# Reading a minibinder interface, swap by swap

An aspartate stands out on one strand of the target, its negative charge just ahead of a run of hydrophobic residues. The target is a gamma-butyrobetaine hydroxylase-like N-terminal domain-containing protein from Gammaproteobacteria, and its partner is a 64-residue minibinder.

Target sequence: MTMTQIRPTDIILHQQSHELEIRFNDGQTYHYPAEFLRVYSPSAEVRGHWGQRAKLEVDKQDVNITELIPVGQYGVKIVFDDGHDSGIYDWDYLYDLGHKQALYWTKYLEKLHEAGHQRRPPAHREGS

Starting binder: LLNPIPEDERKILLRIYRLDKNGKPIPIAEMKVIRKEAAKIIKELLKEPNIGLHLTFPSDEDLQ

Predicted structure:
């Protein structure tokens, strides 16, 4: 019963690479770019319209994390340097984001493309 | 009638490090901080652009 409750054993914030690393109690370790966390923020503002993800966040390529605020035993509030401070990420959500990160990131890029938004030119050309 | 320690008053192990050019952590310092105070300490530490923070959360068993 208690063995199925996902929670972190370690949280590591890498400022230089703009990412959060989380080791969970099942032995999994995931790395989260700050942009990824920002555009998938679970705040009502981002999660949004009618209870599901509706808002497409754009232009977040350079965000970094400025605060981490543990919230009870169920999550962490993450504050970004663009002023976004309303996202409380519970551990189940972070686990899902980590586990399915490649899928979610691809979906985000597809939504950007479909909406006619371009990310700032990357250091390397993406071939797609 | 003893109350359990509130979540905000439980301690987190906070380790401070730098990354070398290969991304390997180099330890700088280590402290135990109350969860309630951790957010403030983390915010102050993150003003330094070249450090990393490693938070370790104690389990309920670690409190025995």
């Amino acid at each position: 019963m208690t063995m199925t409750q996902i929670r972190p054993t370690d949280i590591i914030l890498h400022q230089q690479s703009h990412e959060l690393e989380i080791r969970f109690n099942d032995g999994q370790t995931y790395h989260y770019p700050a942009e990824f966390l920002r555009v998938y923020s679970p705040s009502a503002e981002v999660r949004g319209h009618w209870g599901q993800r509706a808002k497409l966040e754009v232009d977040k390529q350079d965000v970094n994390i400025t605060e981490l605020i543990p919230v009870g035993q169920y999550g962490v509030k993450i504050v970004f340097d663009d002023g976004h401070d309303s996202g409380i990420y519970d551990w189940d959500y972070l686990y899902d984001l980590g586990h399915k990160q490649a899928l979610y990131w691809t979906k985000y890029l597809e939504k950007l493309h479909e909406a006619g938004h371009q990310r700032r030119p990357p250091a390397h050309r993406e071939g797609s | 009638l003893l109350n359990p320690i509130p979540e905000d008053e439980r301690k987190i192990l906070l380790r401070i490090y730098r990354l070398d050019k290969n991304g390997k952590p180099i330890p700088i310092a280590e402290m135990k901080v109350i969860r309630k105070e951790a957010a403030k300490i983390i915010k102050e530490l993150l003003k330094e652009p070249n450090i990393g923070l490693h938070l370790t959360f104690p389990s309920d068993e670690d409190l025995q």

All structures here are computer models, and all binding effects are predicted from them rather than measured.

The binder's third strand pairs with target Thr9, Ile11 and Leu13 through backbone hydrogen bonds, passing that aspartate, Asp10. The binder's helix lies along target Thr66 to Gly72. Each mutant is made from the running best, initially the starting binder, and compared with it. Swaps always refer to binder residues.

## 1. I42A, L46I, E48P

In the binder's helix, Ile42 rests on target Leu68, and Leu46 on target Leu13, Gln15 and Thr66. The backbone of binder loop residue Glu48 bonds to that glutamine. What do I42A, L46I and E48P do?

Predicted affinity falls sharply, and no reliable complex emerges. Lost packing or a proline-constrained loop could be responsible.

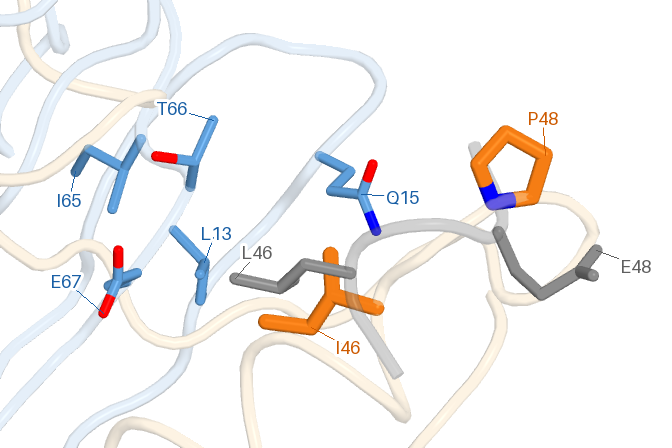
L46I and E48P are overlaid on the earlier pose near target Leu13, Gln15 and Thr66, with old side chains gray, new ones orange and target residues blue. The close-ups each come from a single predicted structure, whose polar contacts are dashed; the discussion ignores those that don't recur across predictions.

## 2. R10V, R15L, L53R

Binder loop residue Arg10 grazes target Gln73. On the binder's strands, Arg15 forms a salt bridge with target Asp10, and Leu53 pairs with target Leu13. How do R10V, R15L and L53R fare?

By the model, this mutant is far less likely to bind, and its placement is uncertain. Removing a salt bridge and putting charge beside a hydrophobic patch may both hurt.

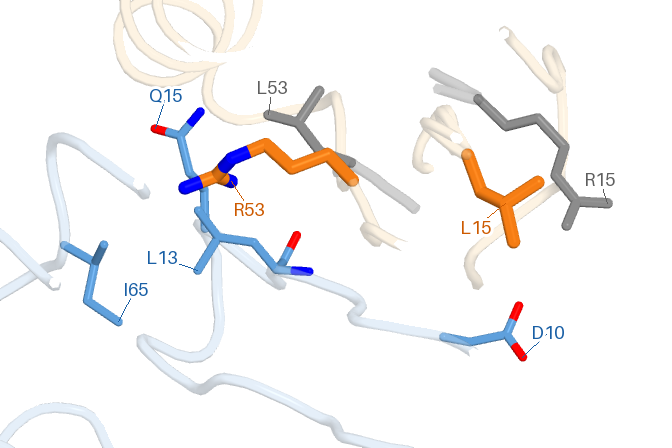
L53R and R15L are overlaid on the earlier pose near target Asp10 and Leu13.

## 3. I12V, R35H, F57L

The binder's Ile12, in its first strand, has no lasting target contact. Its helical Arg35 bonds to the backbone of target Gly72, and its third-strand Phe57 covers target Pro8 and Ile11. What follows from I12V, R35H and F57L?

They are predicted to diminish binding greatly, with no dependable pose. All three side chains shrink, perhaps leaving gaps in the fold or interface.

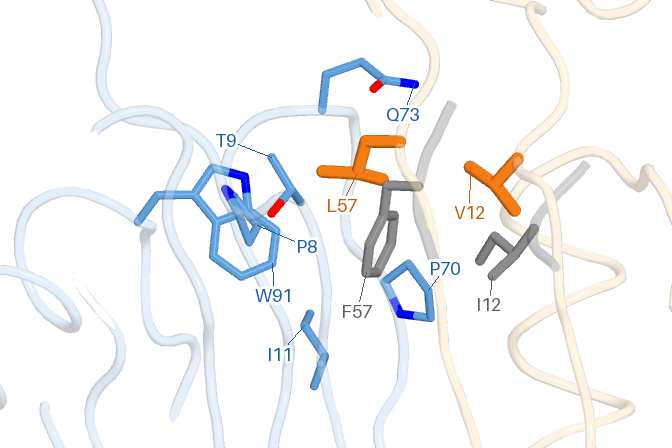
F57L and I12V appear with target Pro8, Ile11 and Pro70.

## 4. R10K, L46K, D62E

In the binder's loops, Arg10 only brushes target Gln73 and Asp62 has no steady partner, while helical Leu46 sits against target Leu13. What happens with R10K, L46K and D62E?

The set is predicted to be strongly deleterious, and the model cannot place it confidently. The loop swaps preserve charge, making lysine at a packing position the main suspect, though it is not tested alone.

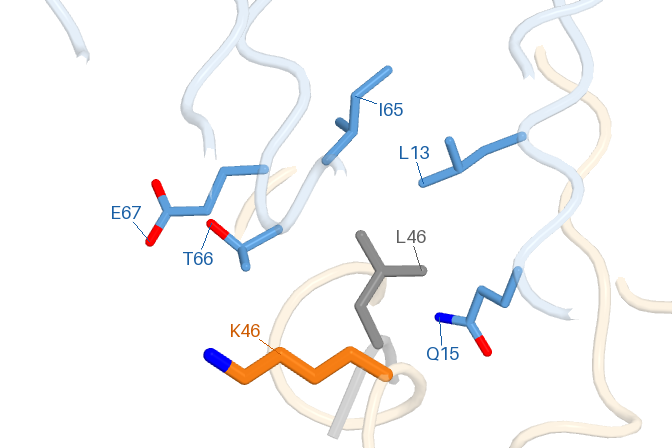
L46K is shown beside target Leu13, Gln15 and Thr66.

## 5. S59M

Ser59, in the binder's tail, skims target Arg7. Does the longer side chain of S59M matter?

The swap is predicted to be neutral and is not kept. Methionine also just skims the arginine, apparently finding little to grip. Elsewhere, binder Leu53 gains packing on target Leu13, while binder Glu7 and Tyr17 lose contacts.

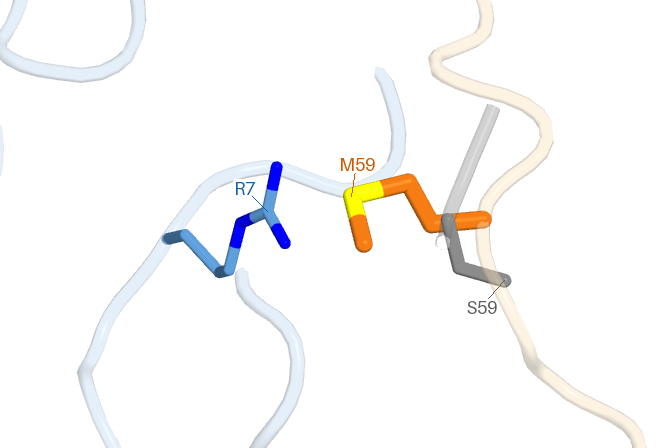
S59M is shown near target Arg7.

## 6. R35Y, L46Q, N50K

Binder Arg35 bonds to target Gly72, binder Leu46 meets target Leu13, and binder loop residue Asn50 lightly touches target Gln16. Where do R35Y, L46Q and N50K lead?

The mutant is predicted to bind far more weakly and lacks a trustworthy pose. Losing arginine's hydrogen bond or making position 46 polar could each contribute.

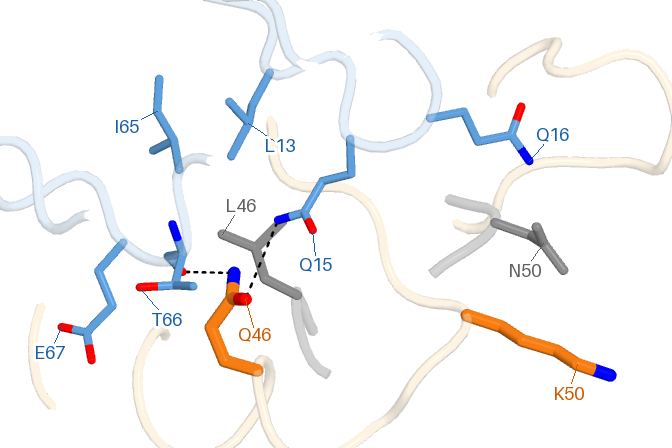
L46Q and N50K appear with target Leu13, Gln15 and Gln16.

## 7. H54F

On the binder's pairing strand, His54 lies against target Asp10 and Ile12 and hydrogen-bonds to the aspartate. What does exchanging rings through H54F do?

This swap alone makes binding much less likely, by the model, which finds no convincing arrangement. Phenylalanine's ring lacks hydrogen-bonding nitrogens, suggesting that the aspartate needs a polar partner here.

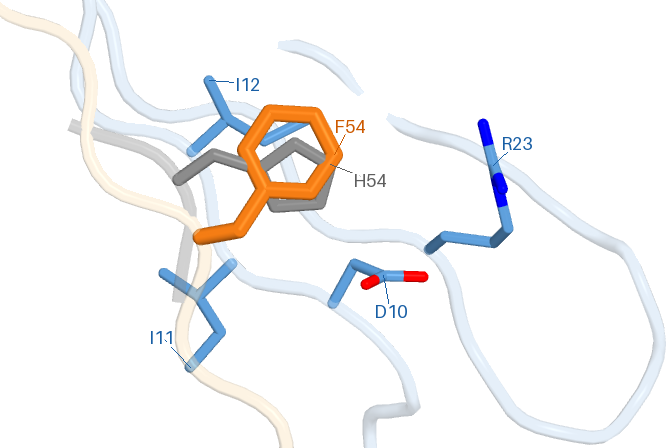
H54F is shown with target Asp10 and Ile12.

## 8. L53F

Binder Leu53 pairs with target Leu13, backbone to backbone. How does the aromatic side chain of L53F affect things?

Predicted affinity drops steeply, leaving no credible pose. The ring may be too bulky to let the strands meet.

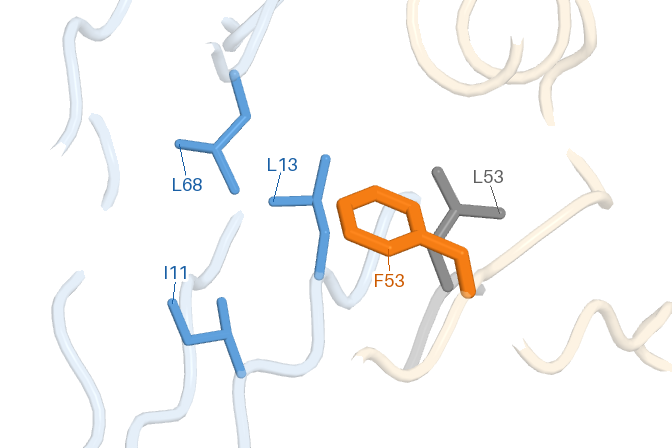
L53F appears among target Ile11, Leu13 and Leu68.

## 9. L46Y

Binder Leu46 nestles among target Leu13, Gln15 and Thr66. How does L46Y suit this partly polar spot?

It is predicted to be highly deleterious, and the binding geometry is unresolved. Together with the mutants carrying isoleucine, lysine and glutamine here, this suggests that both leucine's shape and its hydrophobicity matter.

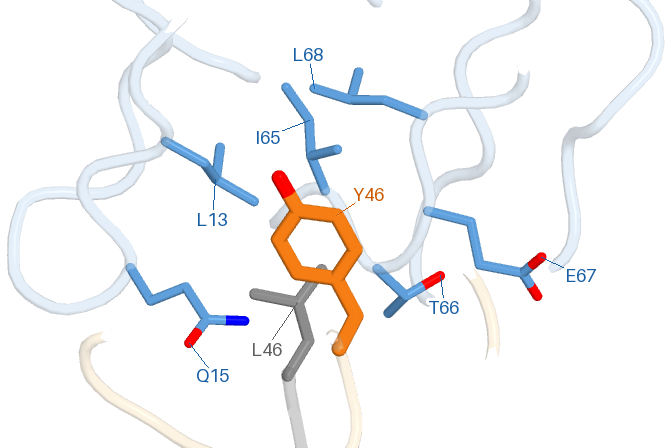
L46Y is drawn with target Leu13, Gln15 and Thr66.

## 10. L53I

Binder Leu53 shares a backbone hydrogen bond with target Leu13. What if L53I moves its side-chain branch nearer the backbone?

The mutant is predicted to bind more tightly and becomes the running best. The backbone bond persists, binder Arg35 and Phe57 gain packing on target Pro70, and binder Asp8 bonds to target Gly72, though binder Glu7 and Tyr17 lose contacts. Isoleucine favors strands and may steady this one without phenylalanine's bulk or arginine's charge.

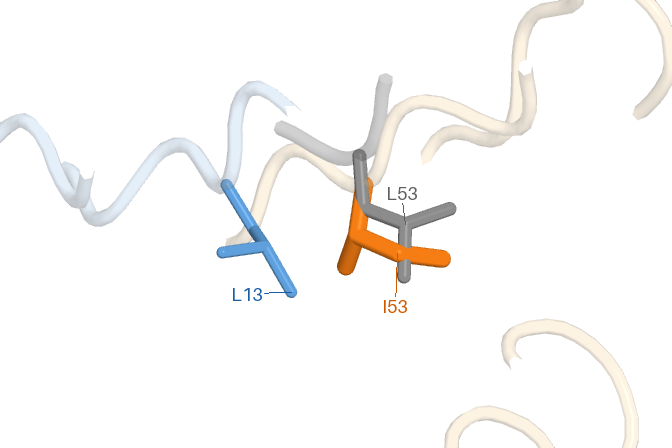
L53I is shown next to target Leu13.

## 11. I51L, G52M, L55I

Along the binder's pairing strand, Ile51 bonds through its backbone to target Gln15, Gly52 hardly reaches target Leu13, and Leu55 pairs with and leans on target Ile11. What comes of I51L, G52M and L55I?

Predicted affinity rises, and all three join the running best. Binder Leu51 adds a bond to target Gln15's backbone, binder Met52 lies across target Ile12 and His14, and binder Ile55 keeps leucine's contacts. Longer pairing and added packing could both help.

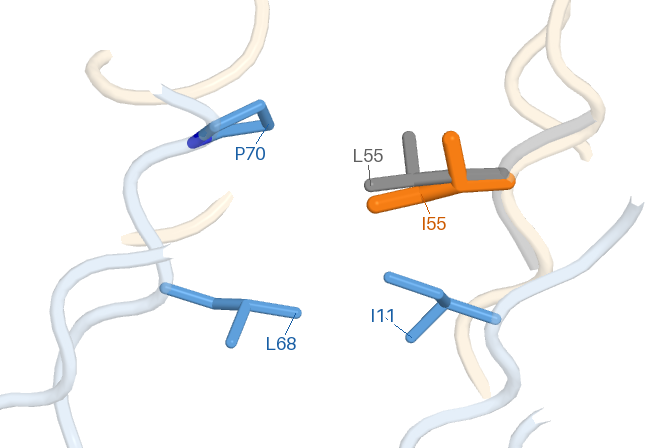
L55I appears with target Ile11, Leu68 and Pro70.

## 12. R15N, A39W, I42W

Binder Arg15 now only grazes target Asp10. In the binder's helix, Ala39 sits on target Ile69 and Ile42 brushes target Leu68. How do R15N, A39W and I42W play out?

Binding is predicted to be much weaker. Binder Trp39 reaches target Pro70 and binder Trp42 covers target Leu13 and Leu68, but binder Asn15 has no stable contact, and binder Asn50 loses its backbone bond to target Gln15. The large rings may wedge the helix out of position.

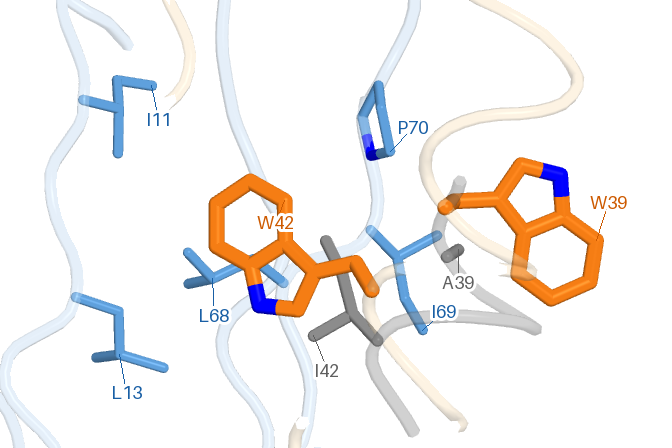
A39W and I42W are shown with target Leu13, Leu68, Ile69 and Pro70.

## 13. K43H, I55T, F57T

Lys43, in the binder's helix, forms a salt bridge with target Glu67, while binder Ile55 and Phe57 press on target Ile11. What is the effect of K43H, I55T and F57T?

By the model, binding becomes far less likely, with no clear docking. Threonine suits strands, but the mutant probably sacrifices both hydrophobic cover and a charge pair.

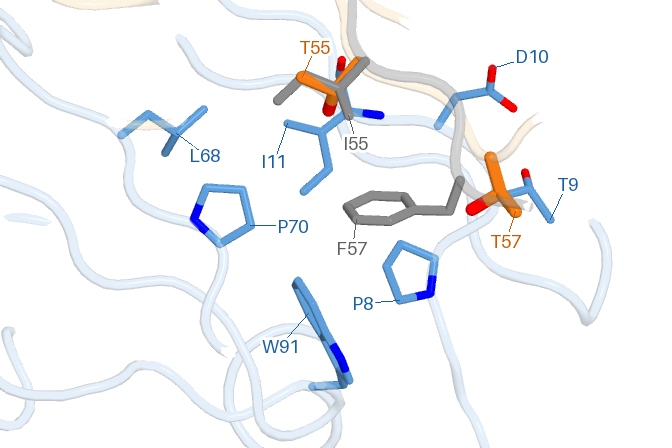
I55T and F57T are overlaid on the earlier pose near target Pro8, Ile11 and Leu68.

## 14. E7T, L51H, I53G

Binder loop residue Glu7 rests on target Gln73, and binder Leu51 and Ile53 pair with target Gln15 and Leu13, respectively. What do E7T, L51H and I53G change?

They are predicted to diminish binding severely. In the binder, Thr7 makes only faint contact, His51 loses its bond to target Gln15's backbone, and Met52 slips off target His14. Binder Gly53 still pairs, but its flexibility and missing side chain may loosen the strand.

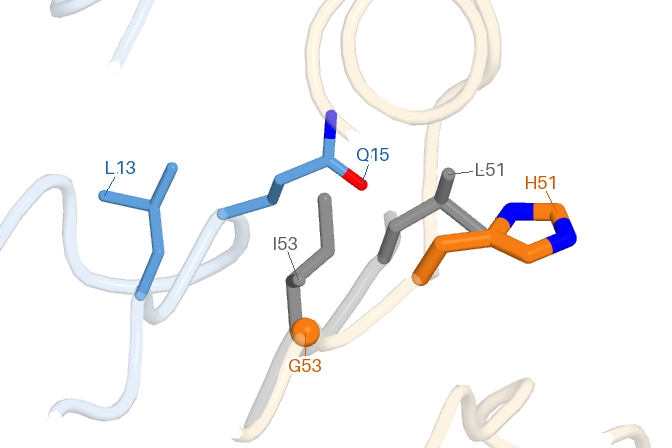
L51H and I53G appear beside target Leu13 and Gln15.

## 15. I55L

Binder Ile55 meets target Ile11 through both backbone and side chain. What happens when I55L restores leucine?

Predicted affinity is about level, so the running best keeps isoleucine. Leucine retains the backbone bond without the packing, while binder Phe57 gains contact with target Thr9. Either isomer seems acceptable, pointing to positions 51 and 52 for the gain in mutant 11.

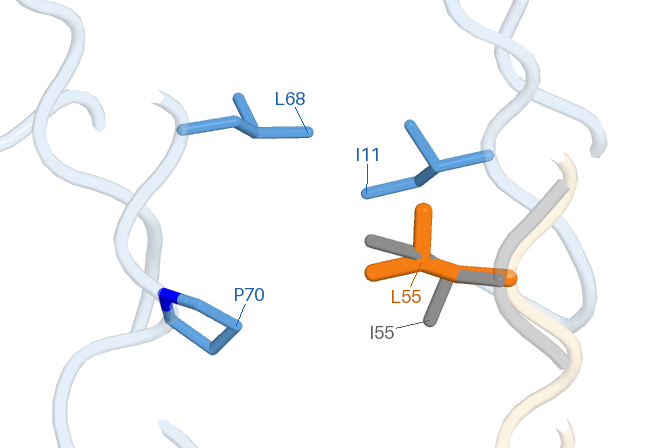
I55L is shown with target Ile11, Leu68 and Pro70.

## 16. E48Y, N50T, F57M

The loop backbones of binder Glu48 and Asn50 bond to target Gln15, and binder Phe57 covers target Pro8 and Ile11. How do E48Y, N50T and F57M compare?

The combination is predicted to be neutral and is left behind. Both loop bonds vanish, and binder Ala39 and Leu51 also lose contacts. Binder Met57 lies against target Pro8 and Thr9 and keeps the strand paired, so it may stand in for phenylalanine. The contacts do not explain why the losses cost so little.

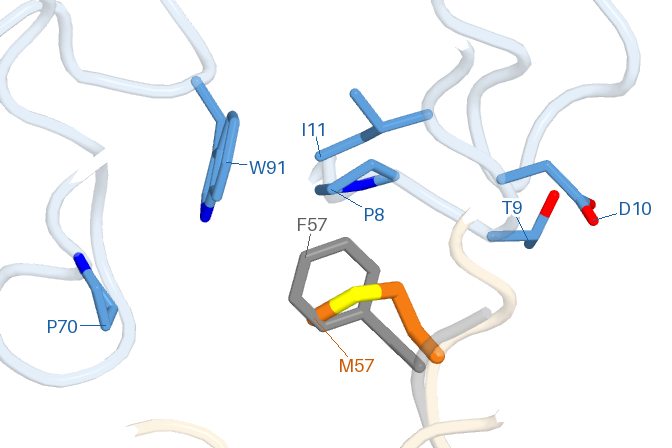
F57M appears near target Pro8, Thr9 and Ile11.

## 17. R15M, R35E, I42F

Binder Arg35 lies on target Pro70 and bonds to target Gly72, while binder Arg15 and Ile42 skim target Asp10 and Leu68, respectively. What results from R15M, R35E and I42F?

The mutant is predicted to bind more weakly. Binder Phe42 and Arg10 gain packing on target Leu68 and Gln73, respectively, but binder Met15 has no steady partner. Binder Glu35 still touches the proline yet cannot donate arginine's hydrogen bond, which may explain part of the decline.

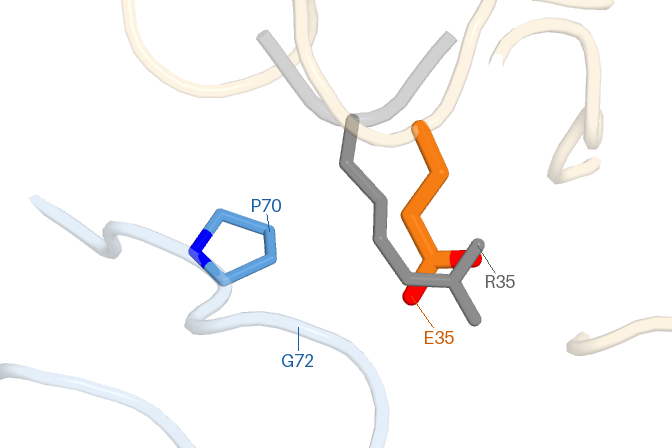
R35E is shown with target Pro70 and Gly72.

## 18. L45A, M52I, I55L

Leu45, in the binder's helix, makes no lasting target contact. Binder Met52 spans target Ile12 and His14, and binder Ile55 meets target Ile11. What do L45A, M52I and I55L bring?

They are predicted to boost binding and enter the running best. Binder Ile52 touches the target only lightly and binder Leu55 keeps just its backbone bond, but binder Ile53 gains packing on target Leu13. Since I55L alone is neutral, the benefit may reflect alanine's preference for helices or isoleucine's for strands.

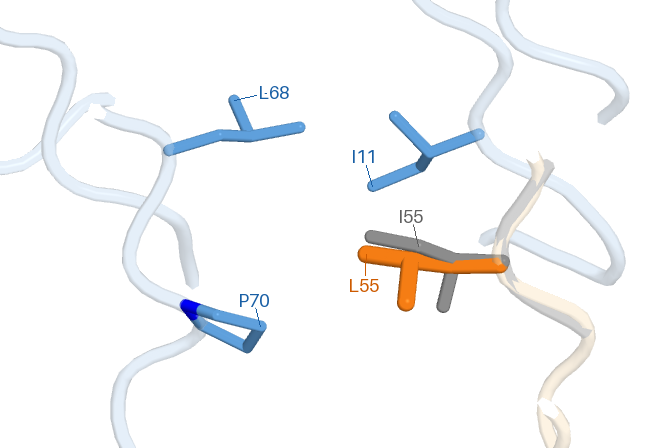
I55L is drawn beside target Ile11, Leu68 and Pro70.

## The resulting design

Mutant 18 is the best overall: LLNPIPEDERKILLRIYRLDKNGKPIPIAEMKVIRKEAAKIIKEALKEPNLIIHLTFPSDEDLQ

It differs from the start by L45A, I51L, G52I and L53I. Its interface is modelled with confidence, and it is predicted to bind far more tightly than the starting binder.

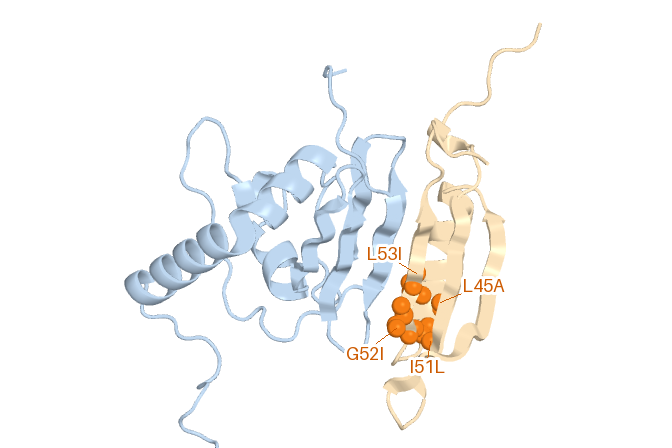
The whole final complex shows the target in pale blue and the binder in pale orange, with side chains that differ from the start as orange spheres.

## What this target wants

The predictions favor a binder strand paired along target Thr9 to Gln15. On that binder strand, they favor Leu51, Ile52 and Ile53, although only the last is tested alone, and either leucine or isoleucine at 55. Binder position 57 suits a sizeable hydrophobic side chain over target Pro8, with methionine a possible alternative to phenylalanine. Binder His54 and Thr56 supply hydrogen bonds to target Asp10.

On the binder's helix, the favored arrangement has Leu46 against target Leu13, Gln15 and Thr66, Arg35 reaching target Gly72, a small Ala39 over target Ile69, and Lys43 opposite target Glu67. Support for the last three comes from contacts and combined swaps.

The predictions argue against aromatic rings at binder positions 46 and 53 and against phenylalanine at 54. Less directly, they disfavor polar residues at 46, arginine or glycine at 53, paired threonines at 55 and 57, and paired tryptophans at 39 and 42. This site appears to reward a close fit more than added bulk.